Scientist: The target is a lipocalin-like domain-containing protein from Salinimicrobium: MKKYLLLLAAFGLFLFSSCSEDDDGGETENSIVATWQLTAVNPTIPGWDLSACDENPEITFSTNGSADWTLYDSENNCAAVSSTGDWVKNSDGTYTITIPDVGEFDGTVNFSGANKFTFNTSVQTFPVVLTFEK

The starting binder is: SASPFAAFFAIILFIPALQRAKKGGTKEYKKLIKKIMKKLKKKFAGKSYKRFLRILRKYAEEQGDPEIVEIAEKALQ

Co-folded model of the target and the binder:
Amino acid sequence: MKKYLLLLAAFGLFLFSSCSEDDDGGETENSIVATWQLTAVNPTIPGWDLSACDENPEITFSTNGSADWTLYDSENNCAAVSSTGDWVKNSDGTYTITIPDVGEFDGTVNFSGANKFTFNTSVQTFPVVLTFEK
Amino acid sequence: SASPFAAFFAIILFIPALQRAKKGGTKEYKKLIKKIMKKLKKKFAGKSYKRFLRILRKYAEEQGDPEIVEIAEKALQ
Repeated sequence: MKKYLLLLAAFGLFLFSSCSEDDDGGETENSIVATWQLTAVNPTIPGWDLSACDENPEITFSTNGSADWTLYDSENNCAAVSSTGDWVKNSDGTYTITIPDVGEFDGTVNFSGANKFTFNTSVQTFPVVLTFEK
Repeated sequence: SASPFAAFFAIILFIPALQRAKKGGTKEYKKLIKKIMKKLKKKFAGKSYKRFLRILRKYAEEQGDPEIVEIAEKALQ
């Protein structure tokens, strides 16, 4: 039931969005469905480097609701470490991203052009902002 | 096991939240730290928990918070 609801929400949004006809050639709504690099965390962590291995952590959001993460472990010869979480766009326009073994995070997505967005979430009511770029 | 993955994302999500909590007052900051450590101790065993604690200690040293440094050091033993 819950997996079916997640798939319907993502699929239904794309289907019903295409029912509107714009003859003006307006811009398509930006989508998180792509592969992105995590380039910033706000507030910053002093002395800590997201790209210690010359590669940032990456996330791929897929239309099937998968969120596939890859990071490079600077404490283990920059070995790639991957894990799969989930994502959904909620009916109120917010997003829920599940990060395996860490938790489920609700937040807003704000695009700065097609190639950059922030995920604005919170931990115990304290705001945390992740910046993603492609 | 997702040990290095979970430790990395615990760092990037929980340390920034602690920075915001510290601006809200010492009481909220310490309450959040204890809540996070309790949760992570249950979820992370061994090396992942130690990795998070080493980063927490470094952060607390840079913030001039010797009480949190001591808490992290005791948990690392």

All structures and effects here come from comparing computed predictions, not from measurement.

In the binder's first helix, Phe5 packs on the target's Trp69, Leu71, Ser83, Ile99 and Pro100, while Arg20 hydrogen-bonds to Asn42 and the Pro127 backbone. Is Phe5Ala/Arg20Ser predicted to bind tighter or looser?

Colleague: Much tighter, so it becomes the template for further replacements. Ala5 only grazes the target. Ser20 gives up Asn42 but keeps the backbone bond and packing on Phe126 and Pro127. Smaller side chains may let the helix settle better, though neither can be credited alone.

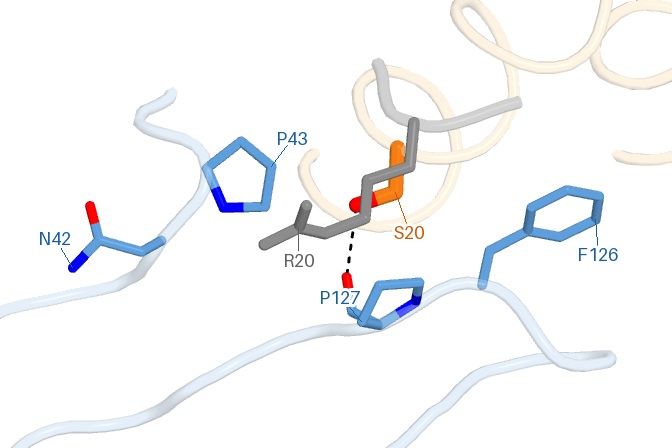
Arg20Ser beside target Asn42, Pro43, Phe126 and Pro127, with the old side chain gray, the new one orange and target residues blue. These views use one predicted model apiece and draw its polar contacts as dashes; the text goes by what most predictions agree on, which may be fewer bonds.

Scientist: Binder Ile12 touches target Val41, Pro16 touches Val41, Pro43, Ile45 and Val128, and Gln19 touches Pro43. Is Ile12Met/Pro16Ala/Gln19Ile bad news?

Colleague: No, predicted binding rises, and this is the new template. Met12 additionally reaches the target's Leu38, Trp48 and Leu130, Ala16 keeps Ile45 and Val128, and Ile19 adds Ile45. Broader hydrophobic packing probably helps, as might removing a proline from the helix.

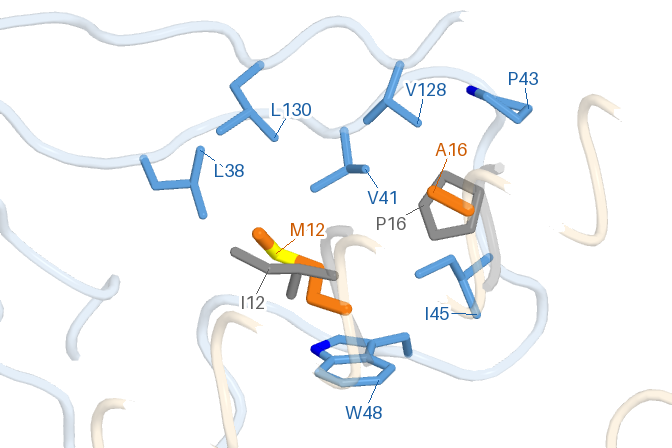
Ile12Met and Pro16Ala with target Leu38, Val41, Ile45, Trp48, Val128 and Leu130.

Scientist: Binder Ala6 lies loosely near target Ser83 and Pro100, and Ala16 rests on Ile45 and Val128. Does Ala6Leu/Ala16Leu improve binding, or is it a liability?

Colleague: It's a large predicted liability, so the template stays. Leu6 packs on Ser83 and Pro100, and Leu16 adds Val41 and Pro43, but binder Met12 loses Val41 and Leu130. The added bulk may prop the helix away from the target.

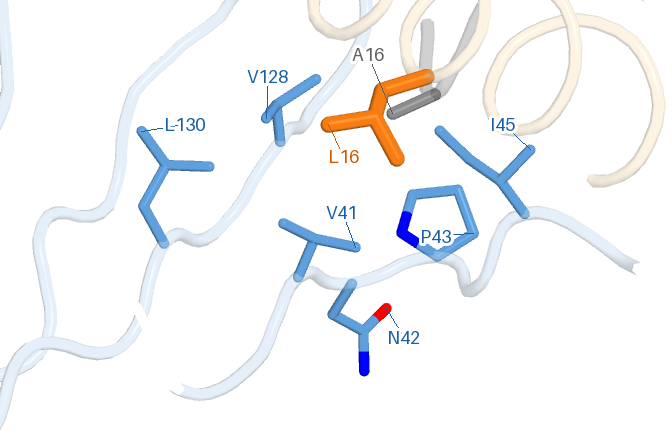
Ala16Leu among target Val41, Pro43, Ile45 and Val128.

Scientist: Binder Ala21 touches target Phe126, and Arg51, in the third helix, forms salt bridges with Asp73 and Glu75. Tighter or looser with Ala21Gln/Arg51Lys?

Colleague: Far looser in the prediction. Gln21 still touches Phe126, but Lys51 bridges only to Glu75. Arginine's broad charged group may span the acidic pair better, though Gln21 could share the blame.

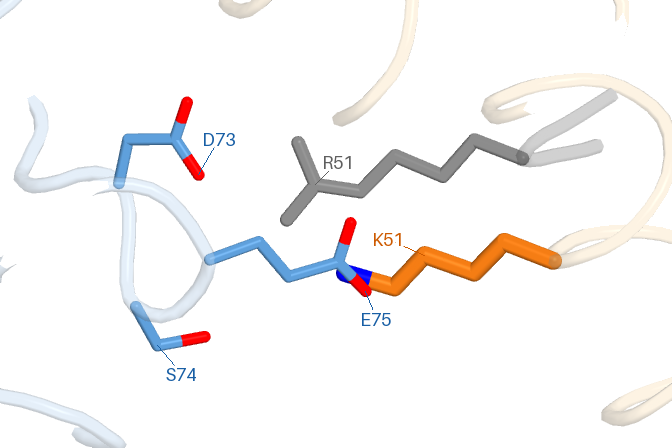
Arg51Lys near target Asp73 and Glu75.

Scientist: Binder Ala17 sits on target Val123, and Ile36, in the second helix, on Gln124. Does Ala17Trp/Ile36Ser spell trouble?

Colleague: Yes, predicted binding suffers badly. No reliable bound arrangement emerges, so contacts can't explain it. My guess is that tryptophan doesn't fit against Val123.

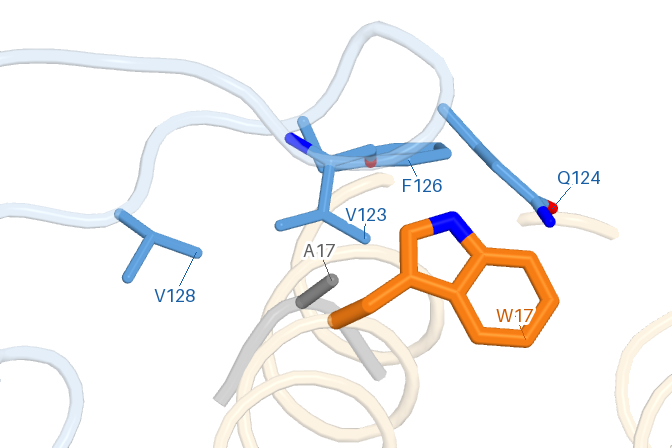
Ala17Trp with target Val123, Gln124, Phe126 and Val128.

Scientist: Binder Ala16 and Ala17 face target Ile45, Val128 and Val123, while Arg51 holds Asp73 and Glu75. Is Ala16Ile/Ala17Arg/Arg51Lys an improvement or a liability?

Colleague: A severe liability by prediction, and the binder can't be placed with confidence. Crowding, charge against a hydrophobic surface, or weaker salt bridging could each contribute.

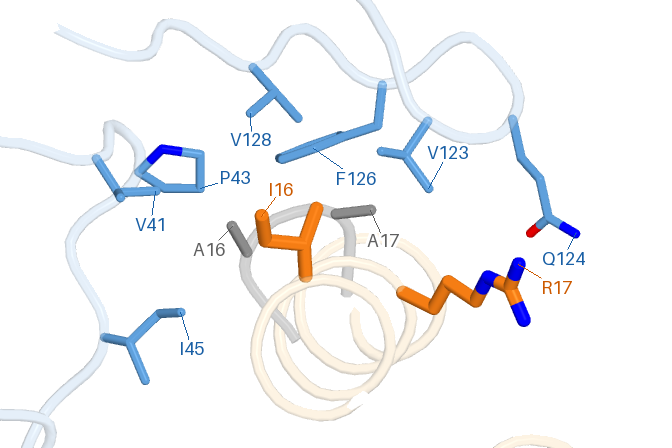
Ala16Ile and Ala17Arg near target Ile45, Val123 and Val128.

Scientist: Binder Ile19 covers target Pro43 and Ile45, and Ser20 touches Pro43 and bonds to the Pro127 backbone. Which way does Ile19Val/Ser20Thr move affinity?

Colleague: Neither way; predicted affinity roughly matches the template, which we keep. Val19 loses Ile45, while Thr20 packs on Phe126 and retains the backbone bond. These conservative changes seem to preserve what matters.

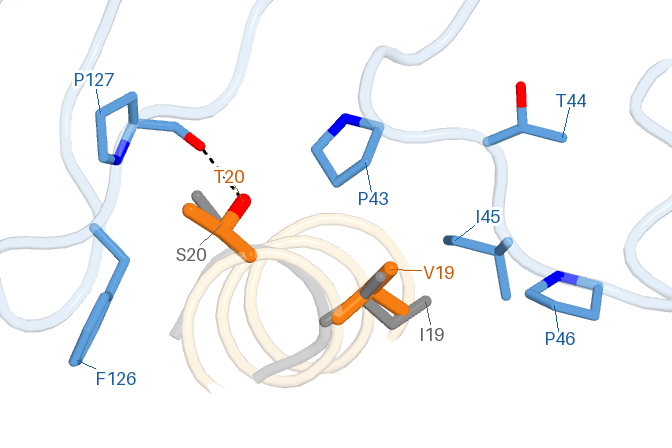
Ile19Val and Ser20Thr with target Pro43, Ile45, Phe126 and Pro127.

Scientist: Binder Phe9 packs on target Pro57, Trp69 and Leu71, and Ala21 on Phe126. Is Phe9Gln/Ala21Glu bad for binding?

Colleague: Yes, predicted binding falls steeply, with no trustworthy model of the complex. Both replacements put polar groups against hydrophobic surfaces, where shedding water is presumably costly.

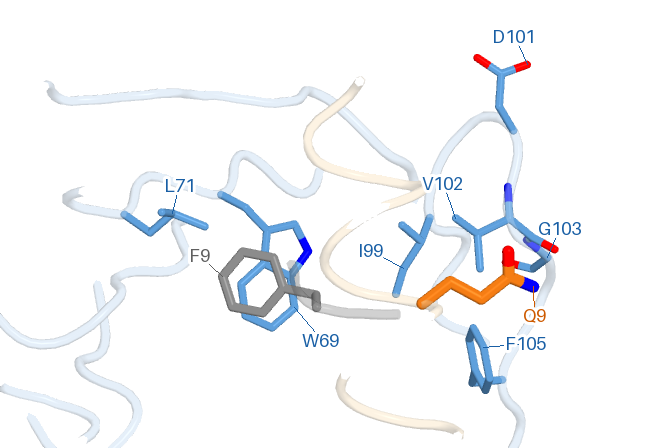
Phe9Gln, laid onto the template's pose, near target Trp69, Leu71 and Ile99.

Scientist: Binder Met12 contacts target Leu38, Val41, Trp48 and Leu130, Ala16 contacts Ile45 and Val128, and Lys43 bonds to the Val102 backbone. Does Met12Gly/Ala16Glu/Lys43Leu help or hurt?

Colleague: It's predicted to hurt greatly. Gly12 and Leu43 hardly reach the target, and Glu16 lies among Val41, Pro43, Ile45 and Val128. Lost packing, a lost hydrogen bond and acid in nonpolar surroundings are all plausible costs.

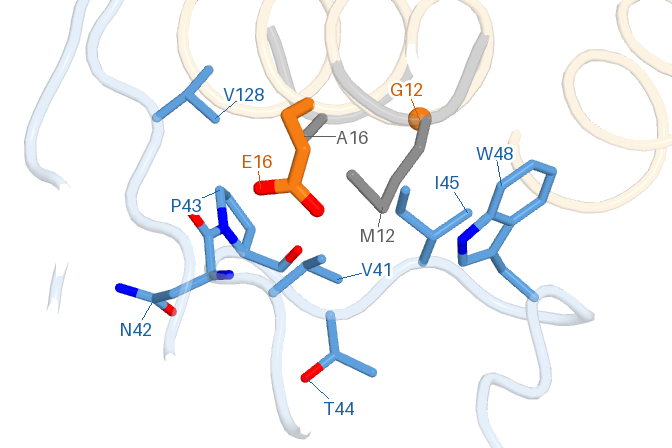
Met12Gly and Ala16Glu with target Val41, Pro43, Ile45, Trp48 and Val128.

Scientist: Binder Arg51 pairs with target Asp73 and Glu75, and Arg54 with Glu75. Is Arg51Tyr/Arg54Lys tighter or looser?

Colleague: Looser, as modelled. Tyr51 packs on the target's Trp48, and Lys54 finds no lasting partner. The aromatic contact apparently can't make up for the missing salt bridges.

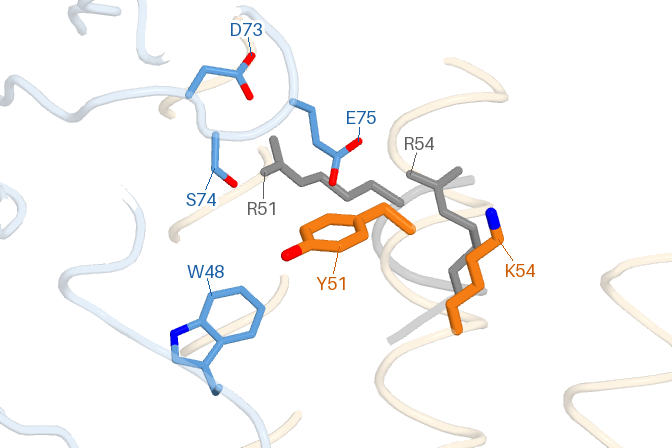
Arg51Tyr and Arg54Lys near target Trp48, Asp73 and Glu75.

Scientist: Binder Phe9 lies on target Pro57, Trp69 and Leu71, while Lys58 just brushes Gly47. Is Phe9Leu/Lys58Asn unwelcome news?

Colleague: No, binding is expected to rise, and this becomes the template. Leu9 keeps Trp69 and Leu71 and trades Pro57 for Ile99, while Asn58 makes no steady contact. Binder Lys35 also gains a hydrogen bond to target Gln124. The benefit might come from a small overall repositioning.

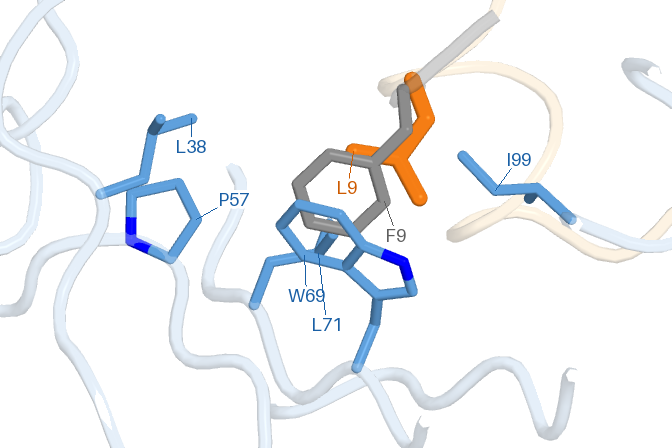
Phe9Leu among target Pro57, Trp69, Leu71 and Ile99.

Scientist: Binder Ile15 touches target Ile45, and Ile36 touches Gln124. Is Ile15Met/Ile36Thr an asset or a liability?

Colleague: Neither; it's predicted to be neutral, and the template stands. Met15 keeps Ile45. Thr36 hydrogen-bonds to Gln124 while binder Lys35 stops doing so, perhaps an even exchange.

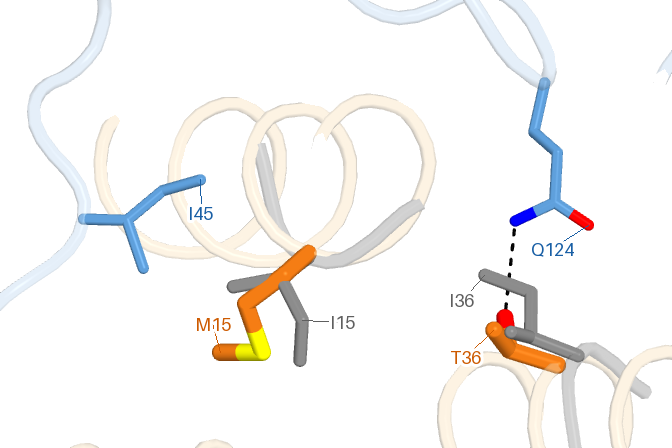
Ile15Met and Ile36Thr with target Ile45 and Gln124.

Scientist: Binder Ala2 touches target Asp101, Phe8 packs on Trp48, Pro57, Leu71 and Asp73, and Glu28 has no steady partner. Does Ala2Pro/Phe8Leu/Glu28Lys tighten or loosen binding?

Colleague: Neither; computed affinity is about the same. Pro2 keeps Asp101, Leu8 keeps Leu71 and Asp73, and Lys28 stays clear. An aromatic ring seems dispensable at position 8.

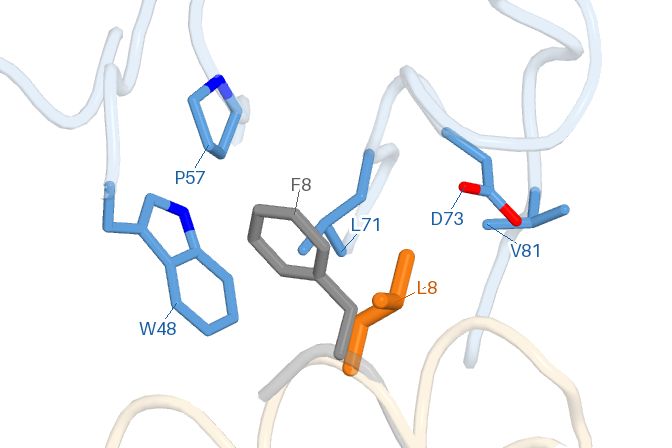
Phe8Leu beside target Trp48, Pro57, Leu71 and Asp73.

Scientist: Binder Lys23 skims target Pro43, and Pro66 makes no lasting contact. Any harm in Lys23Gln/Pro66Glu?

Colleague: No, the predicted news is neutral. Gln23 also skims Pro43 and Glu66 stays off the target, so both probably lie too far out to matter.

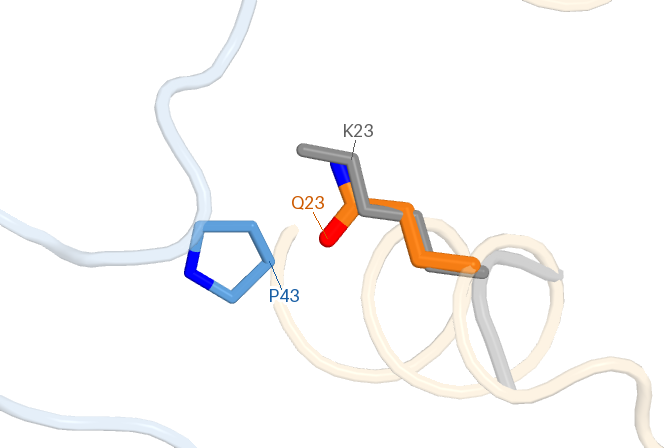
Lys23Gln near target Pro43.

Scientist: Binder Leu9 packs on target Trp69, Leu71 and Ile99, and Phe44 lightly touches Asp101 and Val102. Does Leu9Phe/Phe44His improve binding or impair it?

Colleague: Neither, in the prediction, so Leu9 stays. Phe9 has the same partners, and His44 bonds to the Asp101 backbone, while binder Arg51 loses its bridge to Asp73. These may offset each other, so leucine's advantage over phenylalanine remains uncertain.

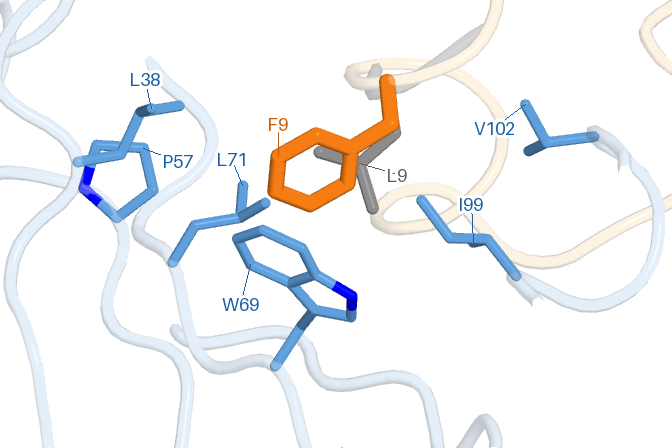
Leu9Phe among target Trp69, Leu71 and Ile99.

Scientist: Binder Leu9 has those same partners, and Met12 contacts target Leu38, Val41 and Trp48. Is Leu9Met/Met12Arg tighter or looser?

Colleague: It's predicted to be looser. Met9 keeps Trp69 and gains Leu38 but loses Leu71 and Ile99. Arg12 packs on Val41, Ile45, Trp48 and Leu50 and bonds to the Trp48 backbone, which may not repay placing a charge there.

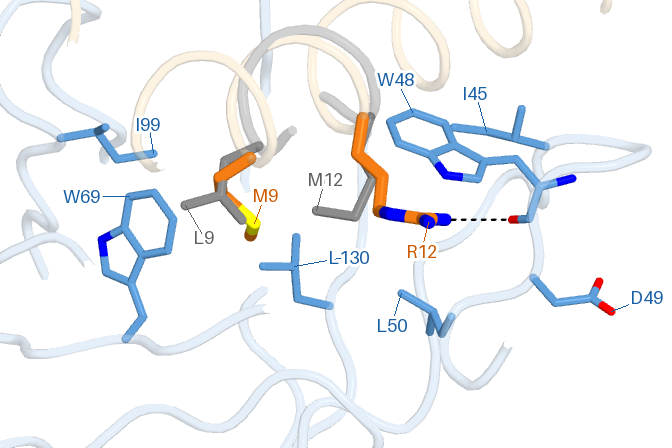
Leu9Met and Met12Arg with target Ile45, Trp48, Leu50, Trp69 and Ile99.

Scientist: Binder Met12 rests on target Leu38, Val41 and Trp48, and Ala17 on Val123. Is Met12Glu/Ala17Trp bad news?

Colleague: Yes, predicted binding drops sharply, and no dependable pose remains. Buried charge at 12 or excess bulk at 17 could be responsible.

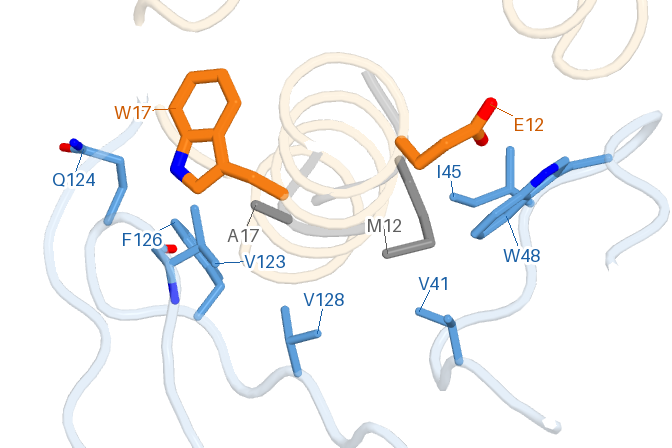
Met12Glu and Ala17Trp near target Val41, Trp48 and Val123.

Scientist: Which design comes out best?

Colleague: The template carrying Phe5Ala/Phe9Leu/Ile12Met/Pro16Ala/Gln19Ile/Arg20Ser/Lys58Asn, with a confidently modelled interface and far better predicted binding than the start: SASPAAAFLAIMLFIAALISAKKGGTKEYKKLIKKIMKKLKKKFAGKSYKRFLRILRNYAEEQGDPEIVEIAEKALQ

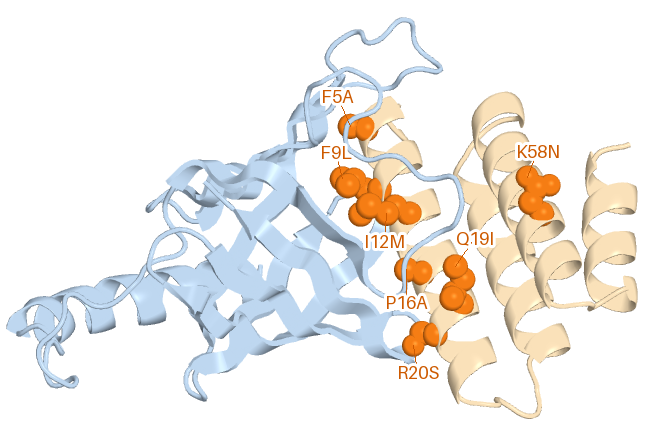
The final complex, with the target pale blue, the binder pale orange and side chains that differ from the start as orange spheres.

Scientist: So what does this target want?

Colleague: The predictions favor a hydrophobic first helix that sits close. Binder position 9 suits leucine or phenylalanine against the target's Trp69, Leu71 and Ile99, and position 12 suits methionine against Leu38, Val41 and Trp48. Nonpolar residues at 8, 15 and 19 extend that face, and alanine fits at 5, 16, 17 and 21. Serine or threonine at 20 bonds to the target's Pro127 backbone, while arginines at 51 and 54 engage its Asp73 and Glu75 patch.

The predictions disfavor bulk at 16 and 17, polar or charged groups at 9, 12, 16 and 21, and giving up those arginines. Since replacements always came in groups, each preference for a single position is an inference.